The target is a DinB-like domain-containing protein from Bacillaceae.

Target sequence: METTGMQKQFELTRSKLQEILEDLSEAEADLQPEGFNNTIRWQLGHVLVSAESFLFDYPGSGSPLSELYGEFFRSGTSPKYWQRSAPSLNDIKSNYQSQEKRIKDLPEEFWREEVTGPLAKFGIKTKSELFHFLLSHEAMHLGQIQSLKKLVERHKTTNQY

Starting minibinder: MEAEELEEEIEILEEMIEELEEEIEKLRKKIRENPNSPNIQDDRMELHELFIALHEVEQRKEAVKKKLKKYRAEQGDGFDDDDGN

Backbone model:
Amino acid sequence: METTGMQKQFELTRSKLQEILEDLSEAEADLQPEGFNNTIRWQLGHVLVSAESFLFDYPGSGSPLSELYGEFFRSGTSPKYWQRSAPSLNDIKSNYQSQEKRIKDLPEEFWREEVTGPLAKFGIKTKSELFHFLLSHEAMHLGQIQSLKKLVERHKTTNQY
Amino acid sequence: MEAEELEEEIEILEEMIEELEEEIEKLRKKIRENPNSPNIQDDRMELHELFIALHEVEQRKEAVKKKLKKYRAEQGDGFDDDDGN
């Protein structure tokens, strides 16, 4: 019951992220407006990597997400320092679709699994509690991406002269 | 030596975990004590990112520990490889 409500919230947030992906160009994804430390591409990838890291063995044998995603999108990375081409929007979109399916297919007992390590000290003790945290994290990034998209669209209009 | 490098990496990752835990506690306290701060949403975002980072570093540490365990097992078994296994 609680997990069903969280799944619905997850799907809603992911649906909005994927709508942005459908409407986004490669050029828009890499614009970095003043006042932002990253780009839409980085934030979209960071959402993927964060969810993969929390719910699956990533990087590792339990995840189909390329280890390259960690190089570009894990915490502490920045588009400013990328040394080669980041994953394309089509590749990112494909991984969003695949990851959403894999999360929906997780069995009910998965959500009761305990989380060990330092997160437990902060009240994140089960996969269900990890998922609850991820919902908040993804919603915050959705808000930032929506703001970035508005600024990027304004930038394109200004530069078209 | 590869084992020594892995052990050093584990120690570095453990230091990073301790630093992240301290940062998280400081920021949680700041948020708790200043709920009406004009910076509250930025602080909450930072807190979320610190939790993500903490988990990522923990996973990196566990991966390195697995690699070290495998290396040590192979070194013990590989010592007799002169005989063709």

Every structure and outcome here comes from computational prediction, judged at the binding interface, and none is measured.

## Variant 1

Does the variant with p.Ile52Ser, p.His55Leu and p.Glu56Tyr outperform the starting binder? No, it is predicted to underperform, so the start remains our incumbent, the best design so far.

Binder Ile52 rests against target Ser50, Phe54, Phe133 and His137, whereas serine reaches only Phe54. Binder Leu55 loses a hydrogen bond to the target's Ser53 backbone, and binder Tyr56 trades bonds to target Ser75 for contact with target Tyr58 and Pro59. Lost nonpolar packing is a plausible cause, but no mutation is tested alone.

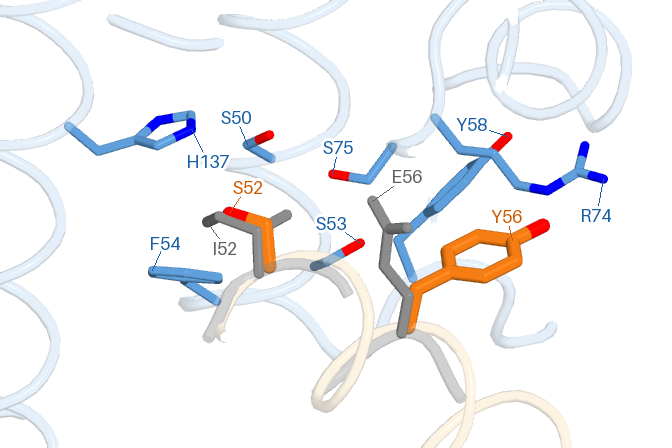
Mutations p.Ile52Ser and p.Glu56Tyr near target Phe54, Tyr58 and Ser75, with old side chains gray, new ones orange and target residues blue. In every panel, a dashed line is a polar contact in that particular model; the text counts only contacts that most of the models share.

## Variant 2

Is there any binding benefit from p.Ile24Leu, p.Leu54Pro and p.Arg60Ser? None. They are a large predicted liability and are dropped.

Binder Leu24 still meets target Phe122, and binder Ser60 removes a positive charge beside target Arg74. Binder Pro54, however, loses target Phe122. Proline also lacks the backbone hydrogen that holds a helix together, making it the likeliest culprit within the binder's second helix.

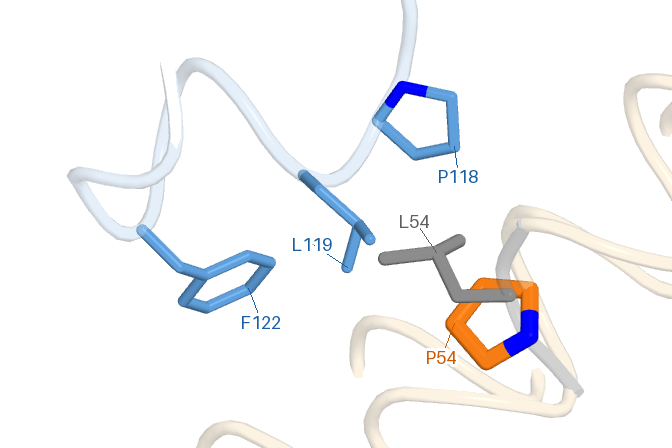
Mutation p.Leu54Pro beside target Pro118, Leu119 and Phe122.

## Variant 3

Does p.Arg44Thr hurt binding? No, predicted binding is essentially unchanged, and the incumbent stays. Arginine and threonine both merely graze target Met140, so there seems little to gain or lose.

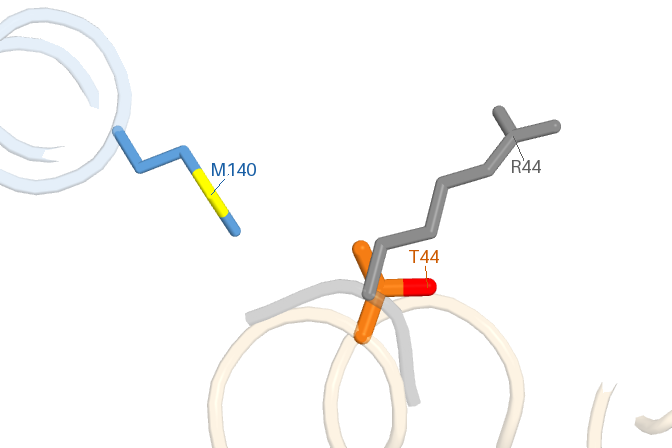
Mutation p.Arg44Thr beside target Met140.

## Variant 4

Can p.Glu49Lys, p.Ile52Phe and p.Arg60Asn beat the incumbent? No, the variant underperforms in the prediction and is set aside.

Binder Glu49 hydrogen-bonds to target His46, His137 and His141. Lysine cannot accept such bonds and lies against target Met140 instead. Binder Phe52 exchanges target Phe133 for Leu134, binder Asn60 only skims the target, and binder His48 loses its bond to target Ser136. Abandoning the histidines probably contributes, as may the bulkier ring.

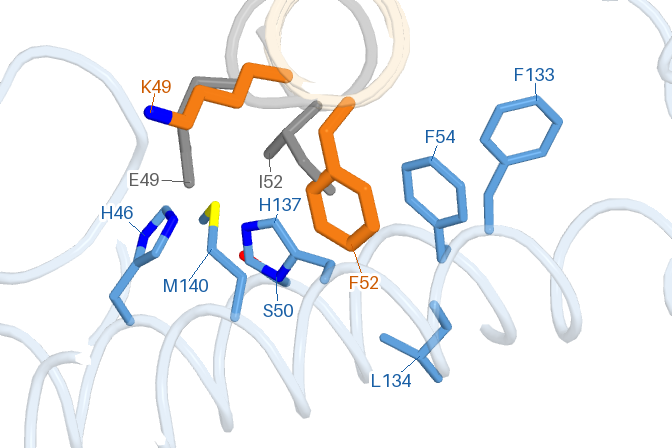
Mutations p.Ile52Phe and p.Glu49Lys among target His46, Phe54, His137 and Met140.

## Variant 5

Does p.Gln59Asn bring any binding benefit? Yes, a predicted benefit, and this variant becomes the incumbent.

The binder's shorter amide keeps its hydrogen bond to the target's Ser53 backbone and adds one to the backbone of target Tyr58. Its packing shifts from target Ser53 to Asp57 and Tyr58. With the chemical group unchanged, the gain probably reflects a better reach to these backbone atoms.

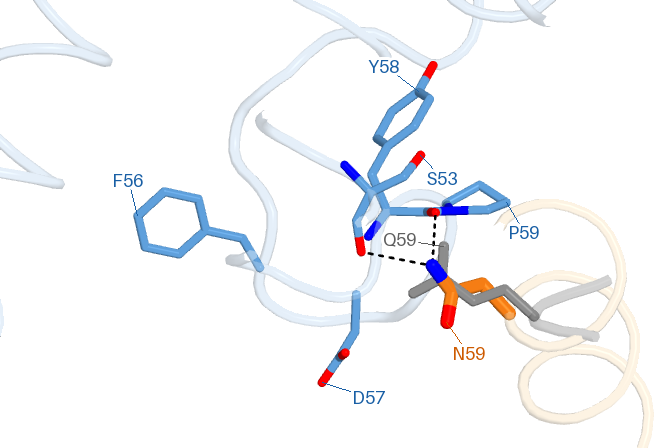
Mutation p.Gln59Asn beside target Ser53, Asp57 and Tyr58.

## Variant 6

Does p.Met45Asn weaken binding? No, modelled binding is about the same, and the mutation is not kept. Asparagine gives up target Gln144 but still touches target Met140, suggesting that the lost contact matters little.

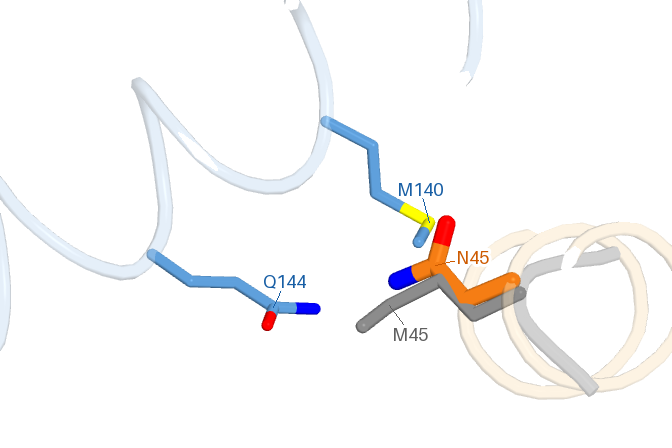
Mutation p.Met45Asn near target Met140 and Gln144.

## Variant 7

Does a binder with p.Arg28Trp, p.Ile52Phe and p.Glu56Ser outperform the incumbent? No, it is predicted to fall far behind.

Binder Trp28 meets target Phe122 as arginine did, but binder Ser56 lets go of target Arg74 and Ser75. Binder Phe52 adds target Leu134, while binder His48 again loses its bond to target Ser136. That repetition hints that a ring at binder position 52 crowds its neighbors, though its effect is not isolated.

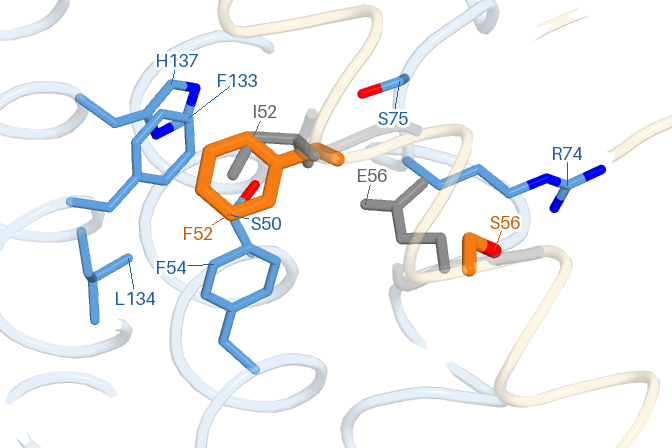
Mutations p.Ile52Phe and p.Glu56Ser near target Phe54, Arg74, Ser75 and Leu134.

## Variant 8

Is anything gained from p.Phe51Tyr, p.Glu56Lys and p.Glu58Arg? Nothing. They are a severe predicted liability and are discarded.

In the incumbent, binder Phe51 sits against target Leu119, Phe122 and Phe133, binder Glu56 against target Arg74, and binder Glu58 against target Pro118. The variant cannot be placed reliably on the target, so its contacts are unknown. A hydroxyl in a greasy patch or a lysine facing arginine could be costly, but that is conjecture.

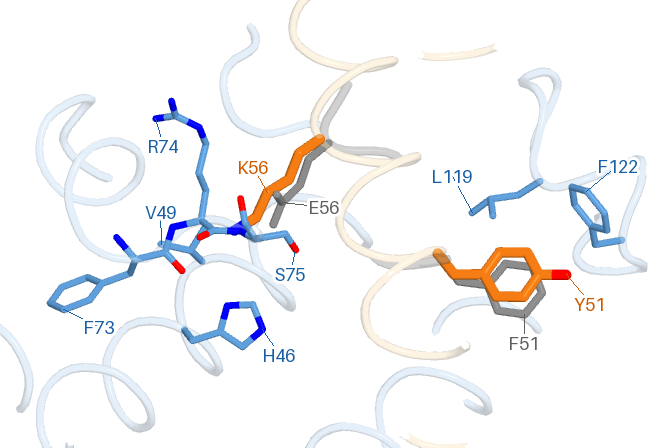
Mutations p.Glu56Lys and p.Phe51Tyr, laid onto the incumbent's pose, near target Arg74, Leu119 and Phe122.

## Variant 9

Do p.Ile24Val, p.Glu25Phe and p.Glu49Gln hurt binding? Yes, they hurt predicted binding, and the incumbent stands.

Binder Val24 and Phe25 both retain target Phe122. Binder Gln49 still hydrogen-bonds to target His46, His137 and His141, although it no longer packs against His46. Glutamate's charge may matter, but such similar contacts do not settle the cause.

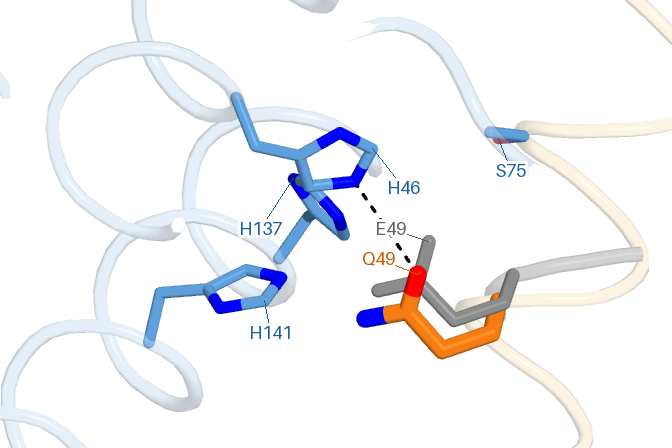
Mutation p.Glu49Gln among target His46, His137 and His141.

## Variant 10

Do p.Met45Asn, p.Ile52Val and p.His55Gln together outdo the incumbent? Yes, the variant is predicted to outperform it, and all three are carried forward.

Binder Val52 keeps isoleucine's partners with a smaller branched side chain. Binder Gln55 leaves target Ser53 and reaches target Tyr58, while binder Asn59 loses its bond to that tyrosine's backbone. Binder Asn45 again keeps only target Met140. Since it was neutral alone, the gain may lie with the other mutations or the combination.

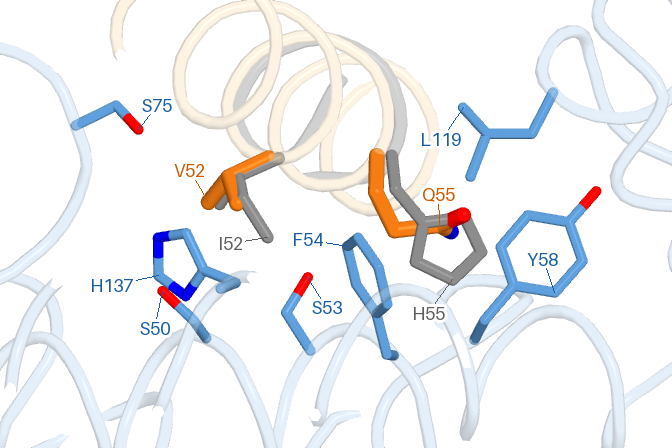
Mutations p.Ile52Val and p.His55Gln near target Ser50, Phe54, Tyr58 and Leu119.

## Variant 11

Any binding benefit from p.Glu25Ile, p.Phe51Leu and p.Lys66Val? No benefit and no harm are predicted, so the incumbent stays.

Binder Ile25 still touches target Phe122. Binder Leu51 loses target Ile124 but holds Leu119, Phe122 and Phe133, suggesting that this patch needs a nonpolar partner more than a ring. Binder Val66 gives up target Pro59 and Gly60, with no evident net cost.

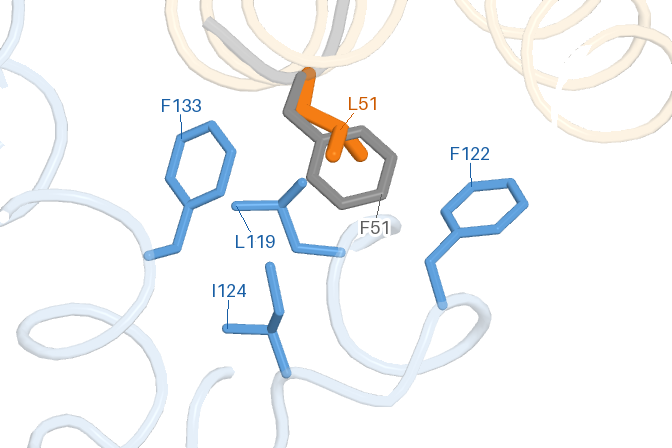
Mutation p.Phe51Leu among target Leu119, Phe122, Ile124 and Phe133.

## Variant 12

Does binding suffer with p.Glu22Asp, p.Asn59Tyr and p.Gly78Pro? Yes, predicted binding suffers greatly, and none is kept.

Binder positions 22 and 78 make no lasting contact before or after. Binder Tyr59 hydrogen-bonds to target Asp57 but forfeits the bonds to target Ser53 and the packing on target Tyr58. The ring may be too large here, although indirect effects of the other mutations remain possible.

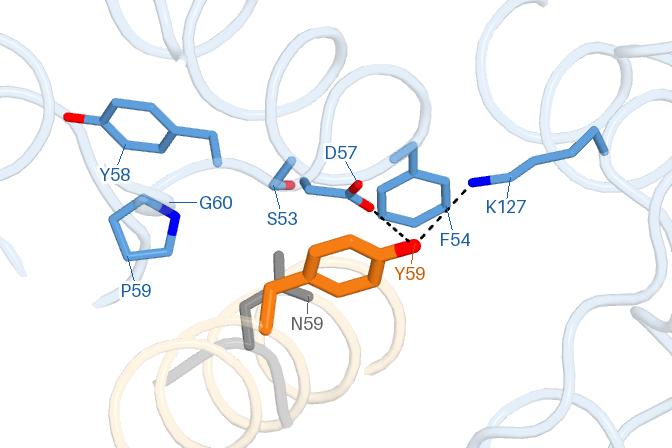
Mutation p.Asn59Tyr beside target Ser53, Asp57 and Tyr58.

## Variant 13

Does the variant with p.Glu58Leu, p.Asn59His and p.Ala63Pro outperform the incumbent? No, its computed binding is far worse.

Binder Leu58 keeps target Pro118 but loses target Tyr58. Binder His59 only brushes target Ser53 and Asp57, without asparagine's hydrogen bonds. Binder Pro63 loses a faint touch on target Gly60 and may distort its own helix. Any of these could contribute.

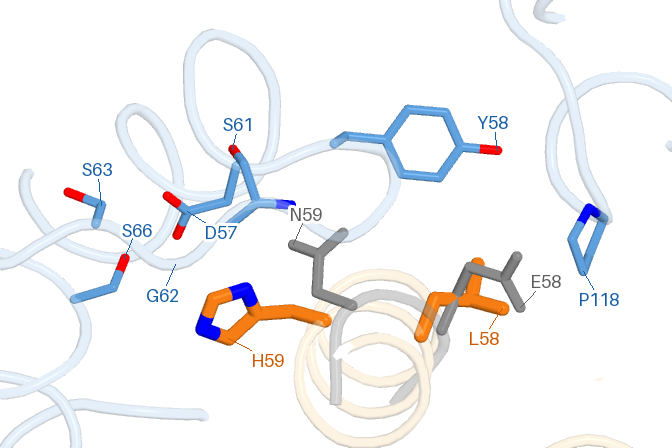
Mutations p.Asn59His and p.Glu58Leu near target Asp57, Tyr58 and Pro118.

## Variant 14

Is there a benefit from p.His48Asn, p.Glu56Gly and p.Asn59Tyr? None. The set is a predicted liability and is dropped.

Binder Asn48 preserves the bond to target Ser136 but loses target Met140. Binder Gly56, a poor helix former, gives up target Arg74 and Ser75. Binder Tyr59 again lacks hydrogen bonds to target Ser53, consistent with a preference for asparagine there.

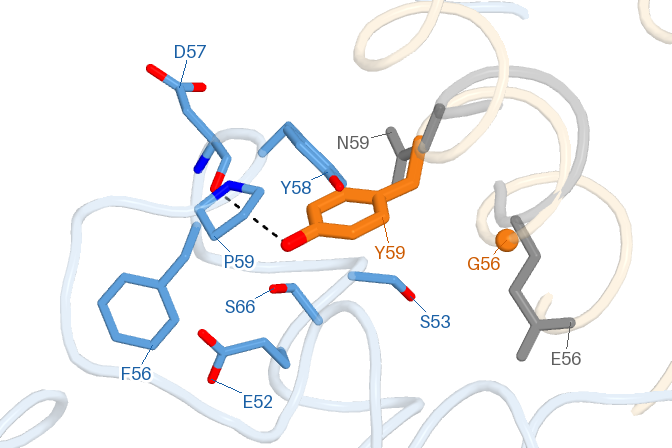
Mutations p.Asn59Tyr and p.Glu56Gly near target Ser53, Asp57 and Tyr58.

## Variant 15

Do p.Glu14Lys, p.His48Met and p.Glu56Phe hurt binding? No, they are predicted to help, and this variant becomes the incumbent.

Binder Lys14 makes no stable contact, and binder Met48 lies on target Phe133, Ser136 and His137 without histidine's hydrogen bond. Binder Phe56 surrenders the bonds to target Ser75 and spreads across target Val49, Tyr58, Pro59, Gly70 and Arg74. This packing plausibly outweighs the lost bonds, but it cannot take sole credit: a similar ring, tyrosine, appeared here in the unsuccessful first variant.

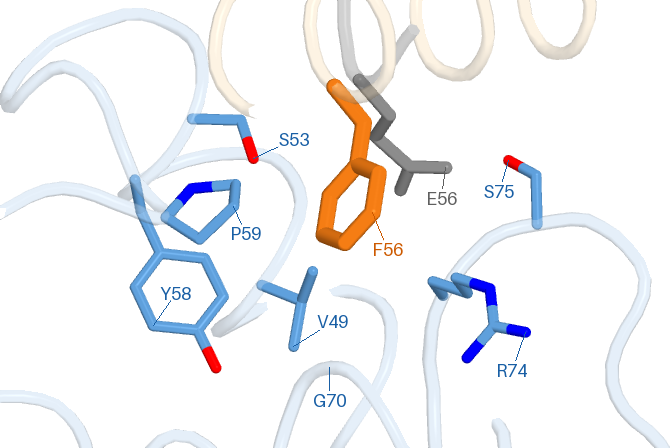
Mutation p.Glu56Phe among target Val49, Tyr58, Pro59, Gly70 and Arg74.

## Variant 16

Does p.Val52Asn improve on the incumbent? No, it is predicted to underperform, so valine stays.

Valine packs against target Ser50, Phe54 and His137. Asparagine keeps the Phe54 contact and hydrogen-bonds to target His46, Ser50 and His137. Those bonds probably fail to repay the cost of stripping water from an amide and losing nonpolar packing.

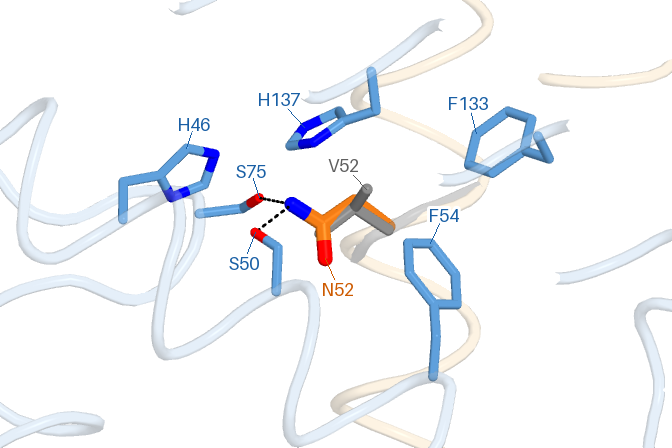
Mutation p.Val52Asn among target His46, Ser50, Phe54 and His137.

## Variant 17

Does binding benefit from p.Glu25Asp, p.Leu54Phe and p.Lys66Glu? No, they are a large predicted liability and are not kept.

Binder Phe54 adds target Leu119 to Pro118 and Phe122, but binder Asp25 scarcely reaches target Phe122 and binder Glu21 loses it. Binder Glu66 drops a glancing contact with target Ser61. The larger ring may disturb the fit around target Phe122, though the mutations cannot be separated.

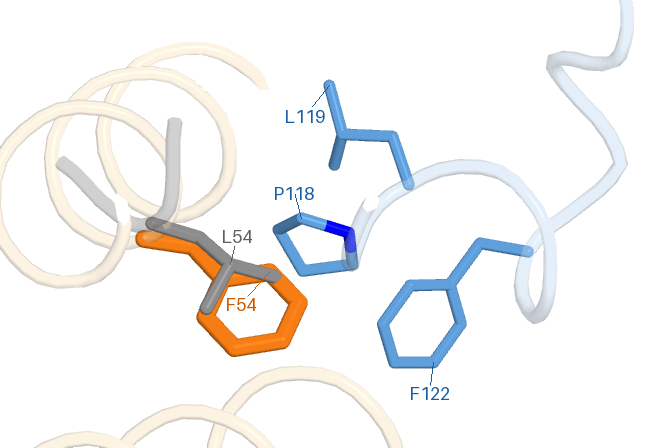
Mutation p.Leu54Phe beside target Pro118, Leu119 and Phe122.

## What the target wants

The best design is variant 15, predicted to bind far better than the start. It carries p.Glu14Lys, p.Met45Asn, p.His48Met, p.Ile52Val, p.His55Gln, p.Glu56Phe and p.Gln59Asn.

Final sequence: MEAEELEEEIEILKEMIEELEEEIEKLRKKIRENPNSPNIQDDRNELMELFVALQFVENRKEAVKKKLKKYRAEQGDGFDDDDGN

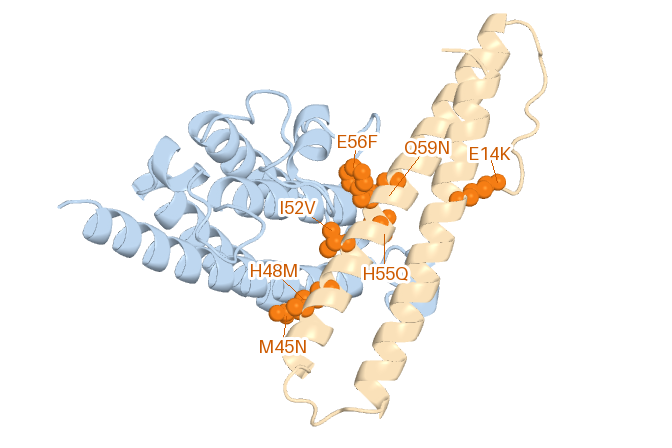
The final complex, with the target pale blue, the binder pale orange and side chains that differ from the start as orange spheres.

The binder's second helix carries most of the interface. Single mutations give the clearest lessons: the predictions favor asparagine at binder position 59, bonding to the target backbone, and a compact nonpolar side chain at 52, against target Phe54. Evidence from combinations favors binder Glu49 facing the target's histidines, along with binder Met48, Gln55 and Phe56. Binder position 51 appears to accept phenylalanine or leucine, and joins binder Leu54 and first-helix positions 21, 24, 25 and 28 around target Phe122.

The predictions disfavor a polar side chain at binder position 52, even one that adds hydrogen bonds. Less certainly, because these changes came with others, they favor avoiding rings at binder positions 52, 54 and 59, keeping the negative charge at 49, and leaving proline out of the second helix.